The target was a probable UbiX-like flavin prenyltransferase.

Target sequence: MKIIVGITGATGAIFGIRILQMLKSSEVETHLIMSPWAHATIQHETSYSVKEVEGLADHSYSYKDQAARISSGSYRVDGMIVAPCSMKTLASIRMGLADNLLTRSADVMLKERKKLLLMTRETPLNTIHLENMTALSKMGTIIFPPMPAFYNHPENVNDIIDHLAYRALDQFEIDTLGAKRWDGMKYRTKI

Starting antibody Fv, numbered sequentially along each chain: VH: EVQLVESGGGLVQPGGSLRLSCAASGFTIRDYVMHWVRQAPGKGLEWVASINPLRGSTSYADSVKGRFTISADTSKNTAYLQMNSLRAEDTAVYYCARMSYNAKTYTFTGMHLEYWGQGTLVTVSS VL: DIQMTQSPSSLSASVGDRVTITCRASQSVFEFLAWYQQKPGKAPKLLIYSYDKLQSGVPSRFSGSRSGTDFTLTISSLQPEDFATYYCQQLLSRPTFGQGTKVEIK

Folding the sequences together gives this model.
Amino acid sequence: MKIIVGITGATGAIFGIRILQMLKSSEVETHLIMSPWAHATIQHETSYSVKEVEGLADHSYSYKDQAARISSGSYRVDGMIVAPCSMKTLASIRMGLADNLLTRSADVMLKERKKLLLMTRETPLNTIHLENMTALSKMGTIIFPPMPAFYNHPENVNDIIDHLAYRALDQFEIDTLGAKRWDGMKYRTKI
Amino acid sequence: EVQLVESGGGLVQPGGSLRLSCAASGFTIRDYVMHWVRQAPGKGLEWVASINPLRGSTSYADSVKGRFTISADTSKNTAYLQMNSLRAEDTAVYYCARMSYNAKTYTFTGMHLEYWGQGTLVTVSS
Amino acid sequence: DIQMTQSPSSLSASVGDRVTITCRASQSVFEFLAWYQQKPGKAPKLLIYSYDKLQSGVPSRFSGSRSGTDFTLTISSLQPEDFATYYCQQLLSRPTFGQGTKVEIK
Repeated sequence: MKIIVGITGATGAIFGIRILQMLKSSEVETHLIMSPWAHATIQHETSYSVKEVEGLADHSYSYKDQAARISSGSYRVDGMIVAPCSMKTLASIRMGLADNLLTRSADVMLKERKKLLLMTRETPLNTIHLENMTALSKMGTIIFPPMPAFYNHPENVNDIIDHLAYRALDQFEIDTLGAKRWDGMKYRTKI
Repeated sequence: EVQLVESGGGLVQPGGSLRLSCAASGFTIRDYVMHWVRQAPGKGLEWVASINPLRGSTSYADSVKGRFTISADTSKNTAYLQMNSLRAEDTAVYYCARMSYNAKTYTFTGMHLEYWGQGTLVTVSS
Repeated sequence: DIQMTQSPSSLSASVGDRVTITCRASQSVFEFLAWYQQKPGKAPKLLIYSYDKLQSGVPSRFSGSRSGTDFTLTISSLQPEDFATYYCQQLLSRPTFGQGTKVEIK
């Protein structure tokens, strides 16, 4: 299985990093694209180095390398996750503006009908944001705002991050060592 | 209290088969990733296999892939290691271990082996 | 797979000595490293998780640290019950162990 992971410069670089860390315990082949501002966000938001993050992926690409093999529909990729996804990146994907490798790869996912998950990060949302999300959702894109759950009683921020990263991977049915699928049946009322 | 008890070890000829059991008490095995780790006489620890019983997902070391099968029976609260086509280099003490894990959260940073069984010896010899 | 290289393979020390054991990962494992103690004829026992977090019930003379891909287990004042073999383990990917360090009390 081959998954593209895109990290944009929006706040929440930890989500993309945690997804890559969780994928290390799987047989998934990972292809990483970082936007230019993702480097600064990683440095400001986390204790990790950009070099460490690049080392998580099996392949790492320049954001500007539109000749990379993942930019072609003939290179088989099983899905793509953009975490975090900025509103600029959301708009570019909605409008088909494939002017960099990240938005080009997302555009290829749409045309080849492969799973595309966007961890859209912005609050509050305006009508433009919502319409862009709606348009992509109608095309089968998974719009995945990183909204915390509290009924599982998170004790710290990492519990929230882990739960969201795991739920994103669950959309692709990816099994990772040590990850447990959220089982809402533990809290369901039986009728 | 959390306990893990391995059984099913013994002497077997090369090419033979053996099934190890890991009976769990003090917790529900469905909620935890379980591991088998082995230690050849006078040697270090080697991870063998893992199972997430809730998802049914498994992972194997290259040295045992295709020969060993890890499984769990949640109704019996027991994990198993089916070992086929045994070789002399499979001779070891086999431990089962539970990954430390809060069943209410999906905690990535808590994936260490907190509880271990006593081990069961498997000897593969003519 | 990520290779874990421990040093030294063995050491002898006196009660009260400060002992350090080093584990090097072949690539970054981030914070996902654990240390185990194993006494002869016994199962391994978890000492430290997330490279520097002490497991409940483990004496405070044990500590862990990280510098890049190098991890260190320190016993600040060796006690007679600390005679054992120590293993590191990475948990970023498919689990791998260091080869072990045998600590003999002189």

All structures and binding effects here were computed, not measured, so however plausible they remain predictions.

## Design 1: heavy-chain N52F

In CDR-H2, N52 hydrogen-bonded to the backbone of target A179. Predicted binding with N52F was on par with the baseline, the best design so far, which stayed unchanged. The ring rested against target R181, perhaps making up for the lost bond.

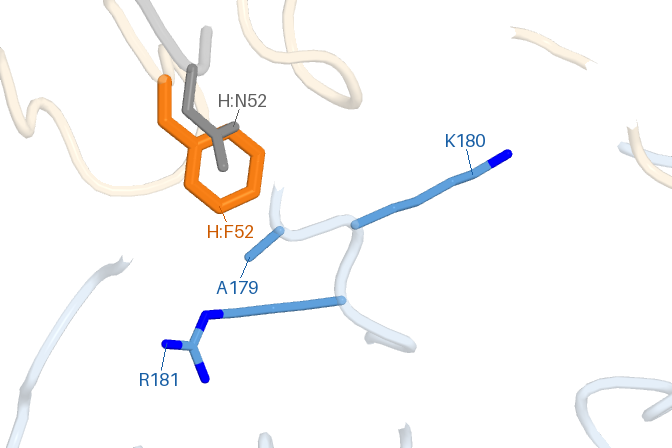
Heavy-chain N52F with target A179, K180 and R181 (old side chain gray, new one orange, target residues blue). Each close-up shows one of several predicted models, with close polar atoms joined by dashes; the text counts only contacts that most of the models share.

## Design 2: heavy-chain Y106S + light-chain P95I

Y106 in CDR-H3 lay against target H163, Y166 and K180–W182 and hydrogen-bonded to the R181–D183 backbone. P95 in CDR-L3 grazed target L177. The pair appeared to improve predicted binding and became the baseline.

S106 hydrogen-bonded to target D162 and touched Y166, while I95 made no lasting contact. Heavy-chain T109 also reached target N158 and D162. Removing the ring may have let the loop settle against this helix, but neither replacement was tested alone.

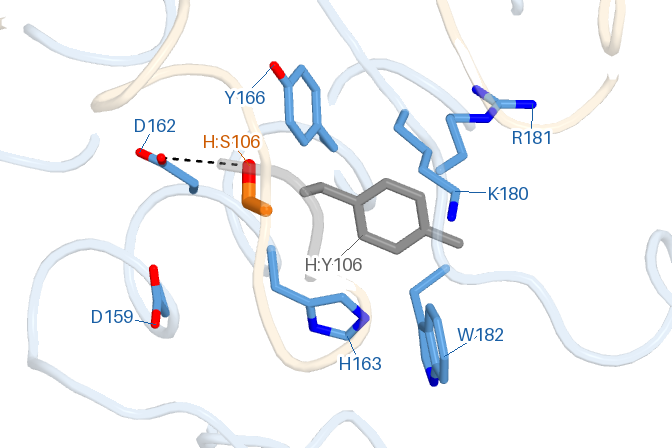
Heavy-chain Y106S with target residues including D162, H163 and Y166.

## Design 3: heavy-chain G110R

G110 in CDR-H3 had no stable target contact. Binding-wise, the G110R variant was predicted to be improved, and it was carried forward. Arginine formed salt bridges with target E155 and D159, so the gain probably came from placing a positive charge within reach of this acidic pair. Heavy-chain S50 and N52 also came to rest on target L177.

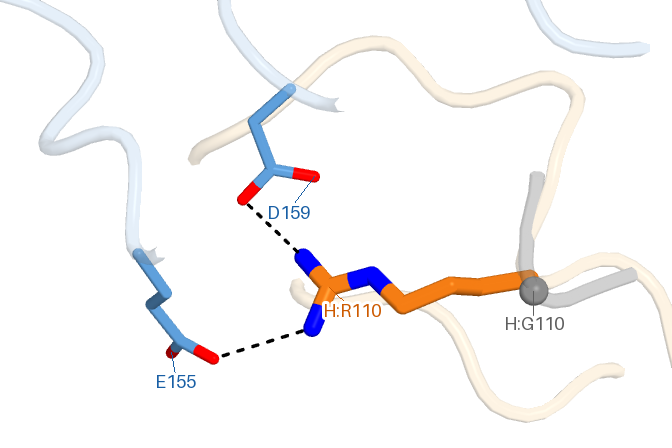
Heavy-chain G110R with target E155 and D159.

## Design 4: heavy-chain Y32R + F108G

Y32 in CDR-H1 brushed target K180. F108 in CDR-H3 nestled against target R18, Q21, M22 and Y166, its backbone hydrogen-bonding to D162. The variant was computed to be a worse binder and was dropped.

R32 found no steady partner, and G108 only skimmed target L177 and G178. Losing a ring that spanned two helices was the likeliest cause, though Y32R may have contributed.

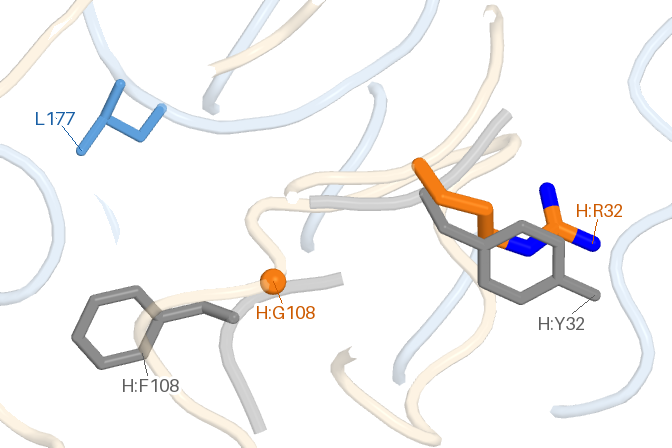
Heavy-chain F108G and Y32R with target L177, the old binder laid onto the new pose.

## Design 5: heavy-chain N52L + R55L

N52 touched target L177 and hydrogen-bonded to the L177 and A179 backbone. Its CDR-H2 neighbor R55 formed salt bridges with target D170 and D175. In this model, the pair left the binder far worse at binding, and it was discarded.

Both leucines made only glancing contact. Leucine can supply neither side-chain hydrogen bonds nor charge, which plausibly explained the decline, though each replacement's share was unknown.

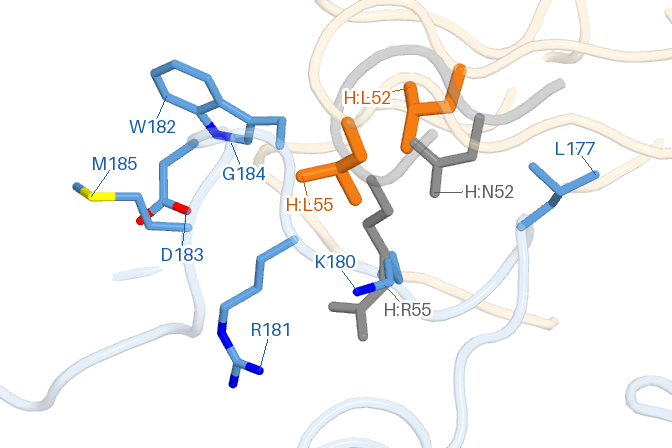
Heavy-chain R55L and N52L with target L177 and K180–M185.

## Design 6: heavy-chain N52T + Y101R

N52 held the backbone of target L177 and A179, while Y101 in CDR-H3 leaned on target K180. Relative to the baseline, the variant was predicted to bind about the same, and it was not kept.

T52 only brushed target T176–A179, and R101 had no stable contact. Either the old contacts were dispensable, or new ones compensated, including those of heavy-chain F108 and light-chain L92 with target S25.

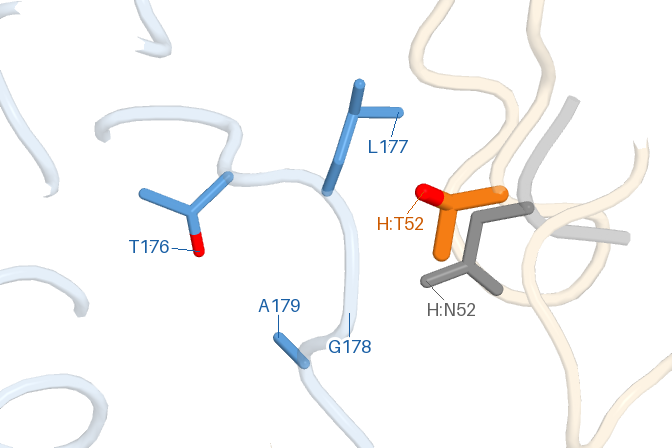
Heavy-chain N52T with target T176–A179.

## Design 7: heavy-chain N52L + T107H

This design replaced N52, again starting from its bonds to target L177 and A179, along with T107 in CDR-H3, whose backbone hydrogen-bonded to target Y166 and G178. Predicted binding was looser, so the baseline stood.

The pose shifted, H107 lay against target D159, and heavy-chain R55 lost its salt bridge to D175. The larger histidine may have disturbed the loop's backbone pairing. However, both designs containing N52L had declined, so leucine could also have been responsible.

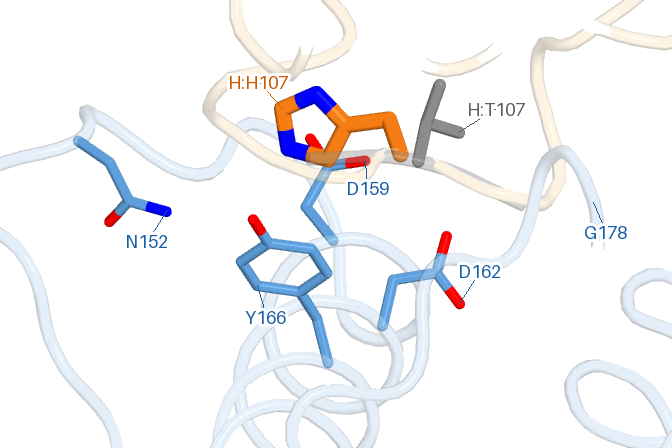
Heavy-chain T107H with target residues including D159, Y166 and G178.

## Design 8: heavy-chain N102S

N102 in CDR-H3 hydrogen-bonded to target E155. N102S appeared to have little effect on computed binding and was not adopted. The shorter serine kept no steady contact, and heavy-chain N52 lost its hold on target L177 and A179. Heavy-chain R55 gained a hydrogen bond to target Y166, suggesting that these polar contacts could be traded at little cost.

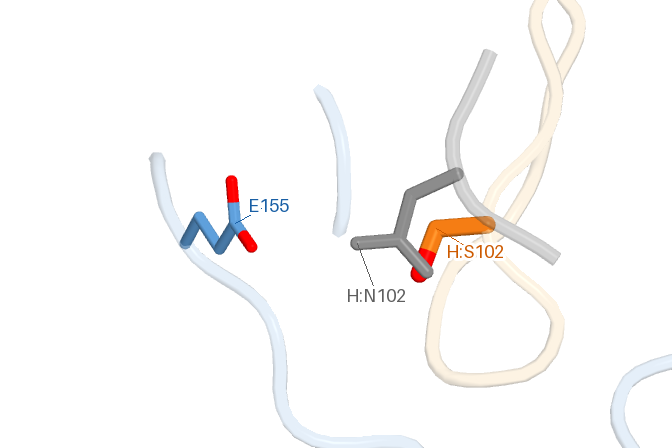
Heavy-chain N102S with target E155.

## Design 9: heavy-chain S106L + light-chain L92V

S106 sat against target Y166 and hydrogen-bonded to the K180 backbone. L92 in CDR-L3 contacted target Q21 and K24. Binding-wise, the variant was predicted to be severely impaired, and it was dropped. The complex could not be modelled reliably, so there were no trustworthy contacts to explain the result or separate the two replacements.

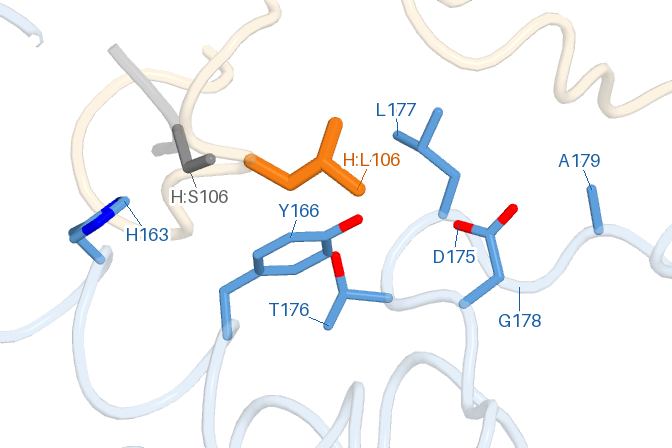
Heavy-chain S106L with target H163, Y166 and D175–A179.

## Design 10: heavy-chain L113F

L113 in CDR-H3 made no lasting contact with the target. The L113F variant was computed to be a better binder and became the baseline.

F113 made none either, but heavy-chain F108 and light-chain L92 reached target S25, and light-chain R94 reached E27. The ring may have adjusted the loop or the packing between chains. The same contacts had appeared in design 6 without a gain, so they did not fully explain this one.

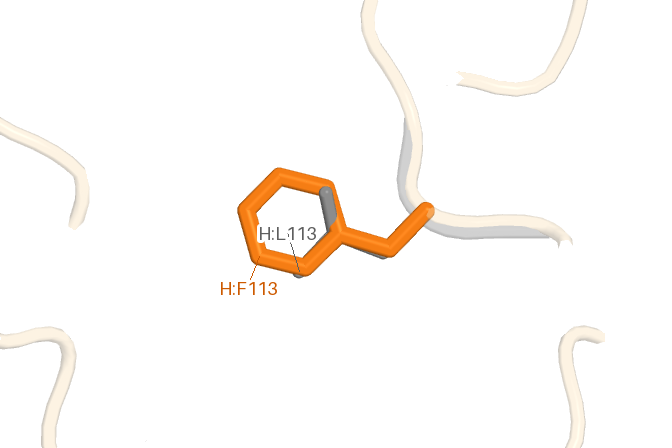
Heavy-chain L113F, with no target residue close enough to draw.

## Design 11: heavy-chain L54D

L54 in CDR-H2 rested on target K180. In this model, L54D left binding about the same, and the baseline was retained. Aspartate hydrogen-bonded to the backbone of target R181, apparently an even exchange for the nonpolar contact. No salt bridge formed, despite the basic residues nearby.

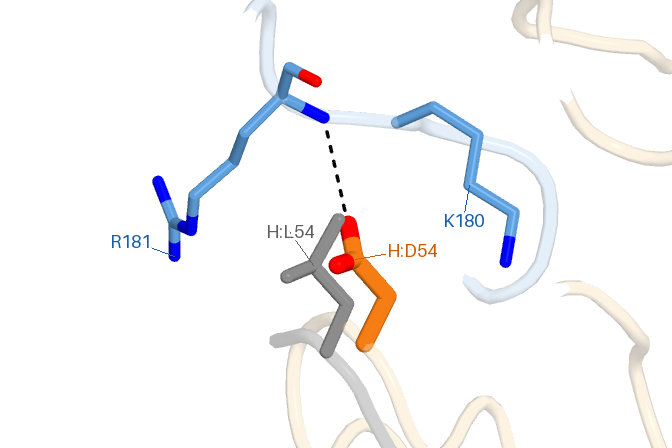
Heavy-chain L54D with target K180 and R181.

## Design 12: heavy-chain S57T

S57 in CDR-H2 lightly touched target D175–L177. Relative to the baseline, S57T was expected to bind similarly and was not carried forward. Threonine sat more closely against target D175 and T176, but one extra methyl group probably buried too little surface to matter.

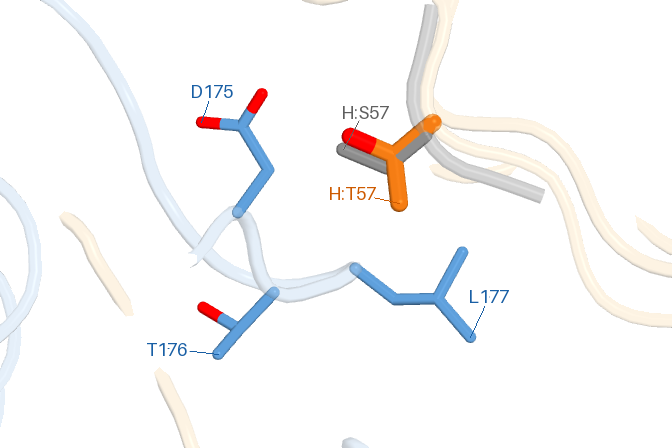
Heavy-chain S57T with target D175, T176 and L177.

## Design 13: heavy-chain S106T + light-chain L92F

S106 touched target Y166 and A179 and bonded to the K180 backbone. L92 contacted target Q21, K24 and L56, its backbone bonding to S25. Predicted binding was far looser, and the pair was discarded.

In a shifted pose, T106 touched target Y166 and L177, and F92 kept the same packing partners, but both hydrogen bonds disappeared. Heavy-chain V33, S50 and N52 also left target L177. Either replacement might have unseated the binder.

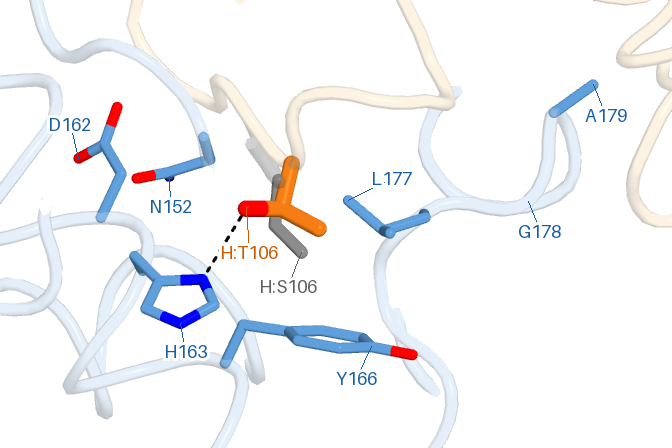
Heavy-chain S106T with target residues including Y166, L177 and A179.

## Design 14: heavy-chain S106E + light-chain F30I

S106 again started with its contacts to target Y166, A179 and K180, while F30 in CDR-L1 covered target Y48, E52 and L56. The pair appeared to impair predicted binding sharply and was not kept.

The pose moved, E106 lay against target W182, and I30 lost E52. Glutamate may have been poorly suited to a site near acidic target D162, or the light chain may have needed its broad ring.

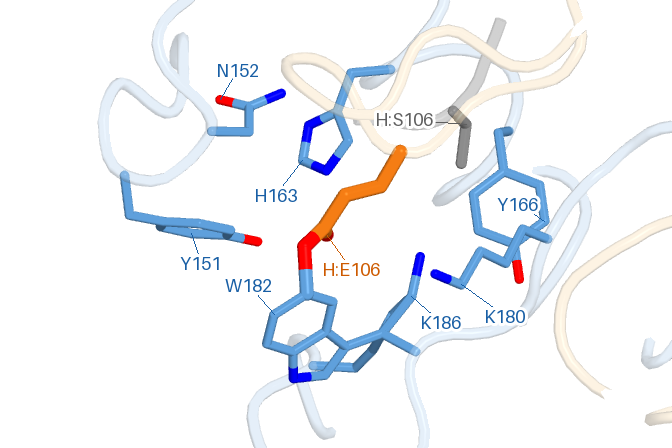
Heavy-chain S106E with target residues including Y166, K180 and W182.

## Design 15: heavy-chain S106I + R110K

S106 bonded to the backbone of target K180, and R110 paired with target E155 and D159. Binding-wise, the variant was predicted to be essentially unchanged, and the baseline stayed.

K110 preserved both salt bridges, suggesting that charge was what counted there. I106 lost the hydrogen bond but fitted against target D162, H163 and Y166. Size or loss of the hydroxyl at 106 therefore seemed insufficient to explain the earlier declines.

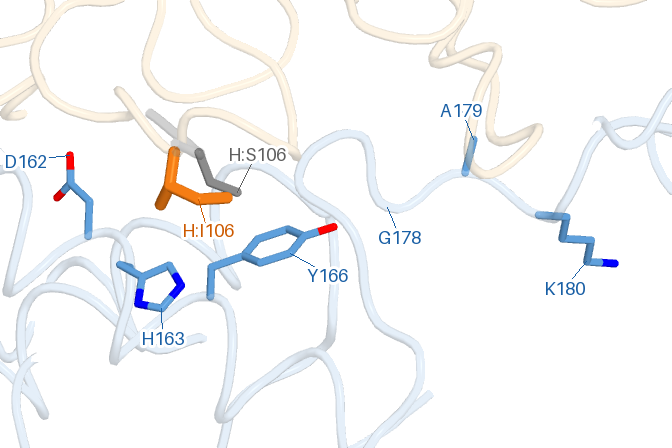
Heavy-chain S106I with target residues including D162, H163 and Y166.

## What the predictions favored

Design 10 was the best overall, with a confidently modelled interface and far better predicted binding than the start. It carried heavy-chain Y106S + G110R + L113F and light-chain P95I.

Final sequence: VH: EVQLVESGGGLVQPGGSLRLSCAASGFTIRDYVMHWVRQAPGKGLEWVASINPLRGSTSYADSVKGRFTISADTSKNTAYLQMNSLRAEDTAVYYCARMSYNAKTSTFTRMHFEYWGQGTLVTVSS VL: DIQMTQSPSSLSASVGDRVTITCRASQSVFEFLAWYQQKPGKAPKLLIYSYDKLQSGVPSRFSGSRSGTDFTLTISSLQPEDFATYYCQQLLSRITFGQGTKVEIK

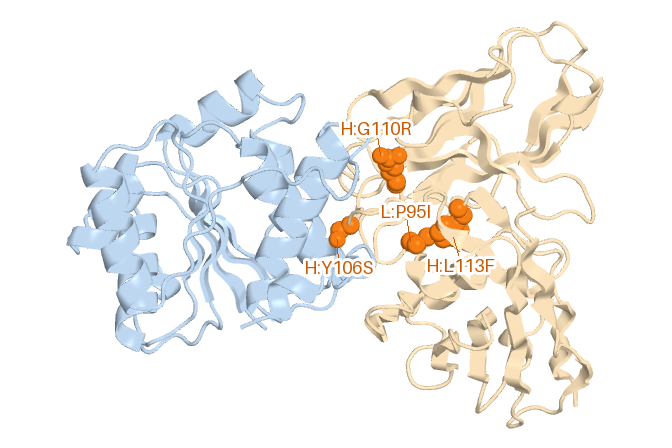
The final complex, with the target pale blue, the binder pale orange and side chains differing from the start as orange spheres.

The predictions favored positive charge facing the target's acidic patches: arginine, or apparently lysine, at heavy-chain 110 for E155 and D159, and arginine at heavy-chain 55 for D170. They also favored phenylalanine at heavy-chain 108 against target R18, Q21, M22 and Y166, flanked by T107 and T109, which supplied backbone hydrogen bonds. Serine suited heavy-chain 106, although isoleucine was tolerated alongside R110K. Phenylalanine helped at heavy-chain 113, probably indirectly. Light-chain F30 and L92 provided nonpolar cover around target Q21, K24, Y48 and L56.

Heavy-chain 54, 57 and 102 tolerated the replacements tried, without gain. The predictions argued against stripping heavy-chain F108 or R55, putting leucine at heavy-chain 52 or histidine at 107, and combining leucine, threonine or glutamate at 106 with changes to light-chain F30 or L92. All of these cautions came from paired replacements, so none was pinned on a single residue.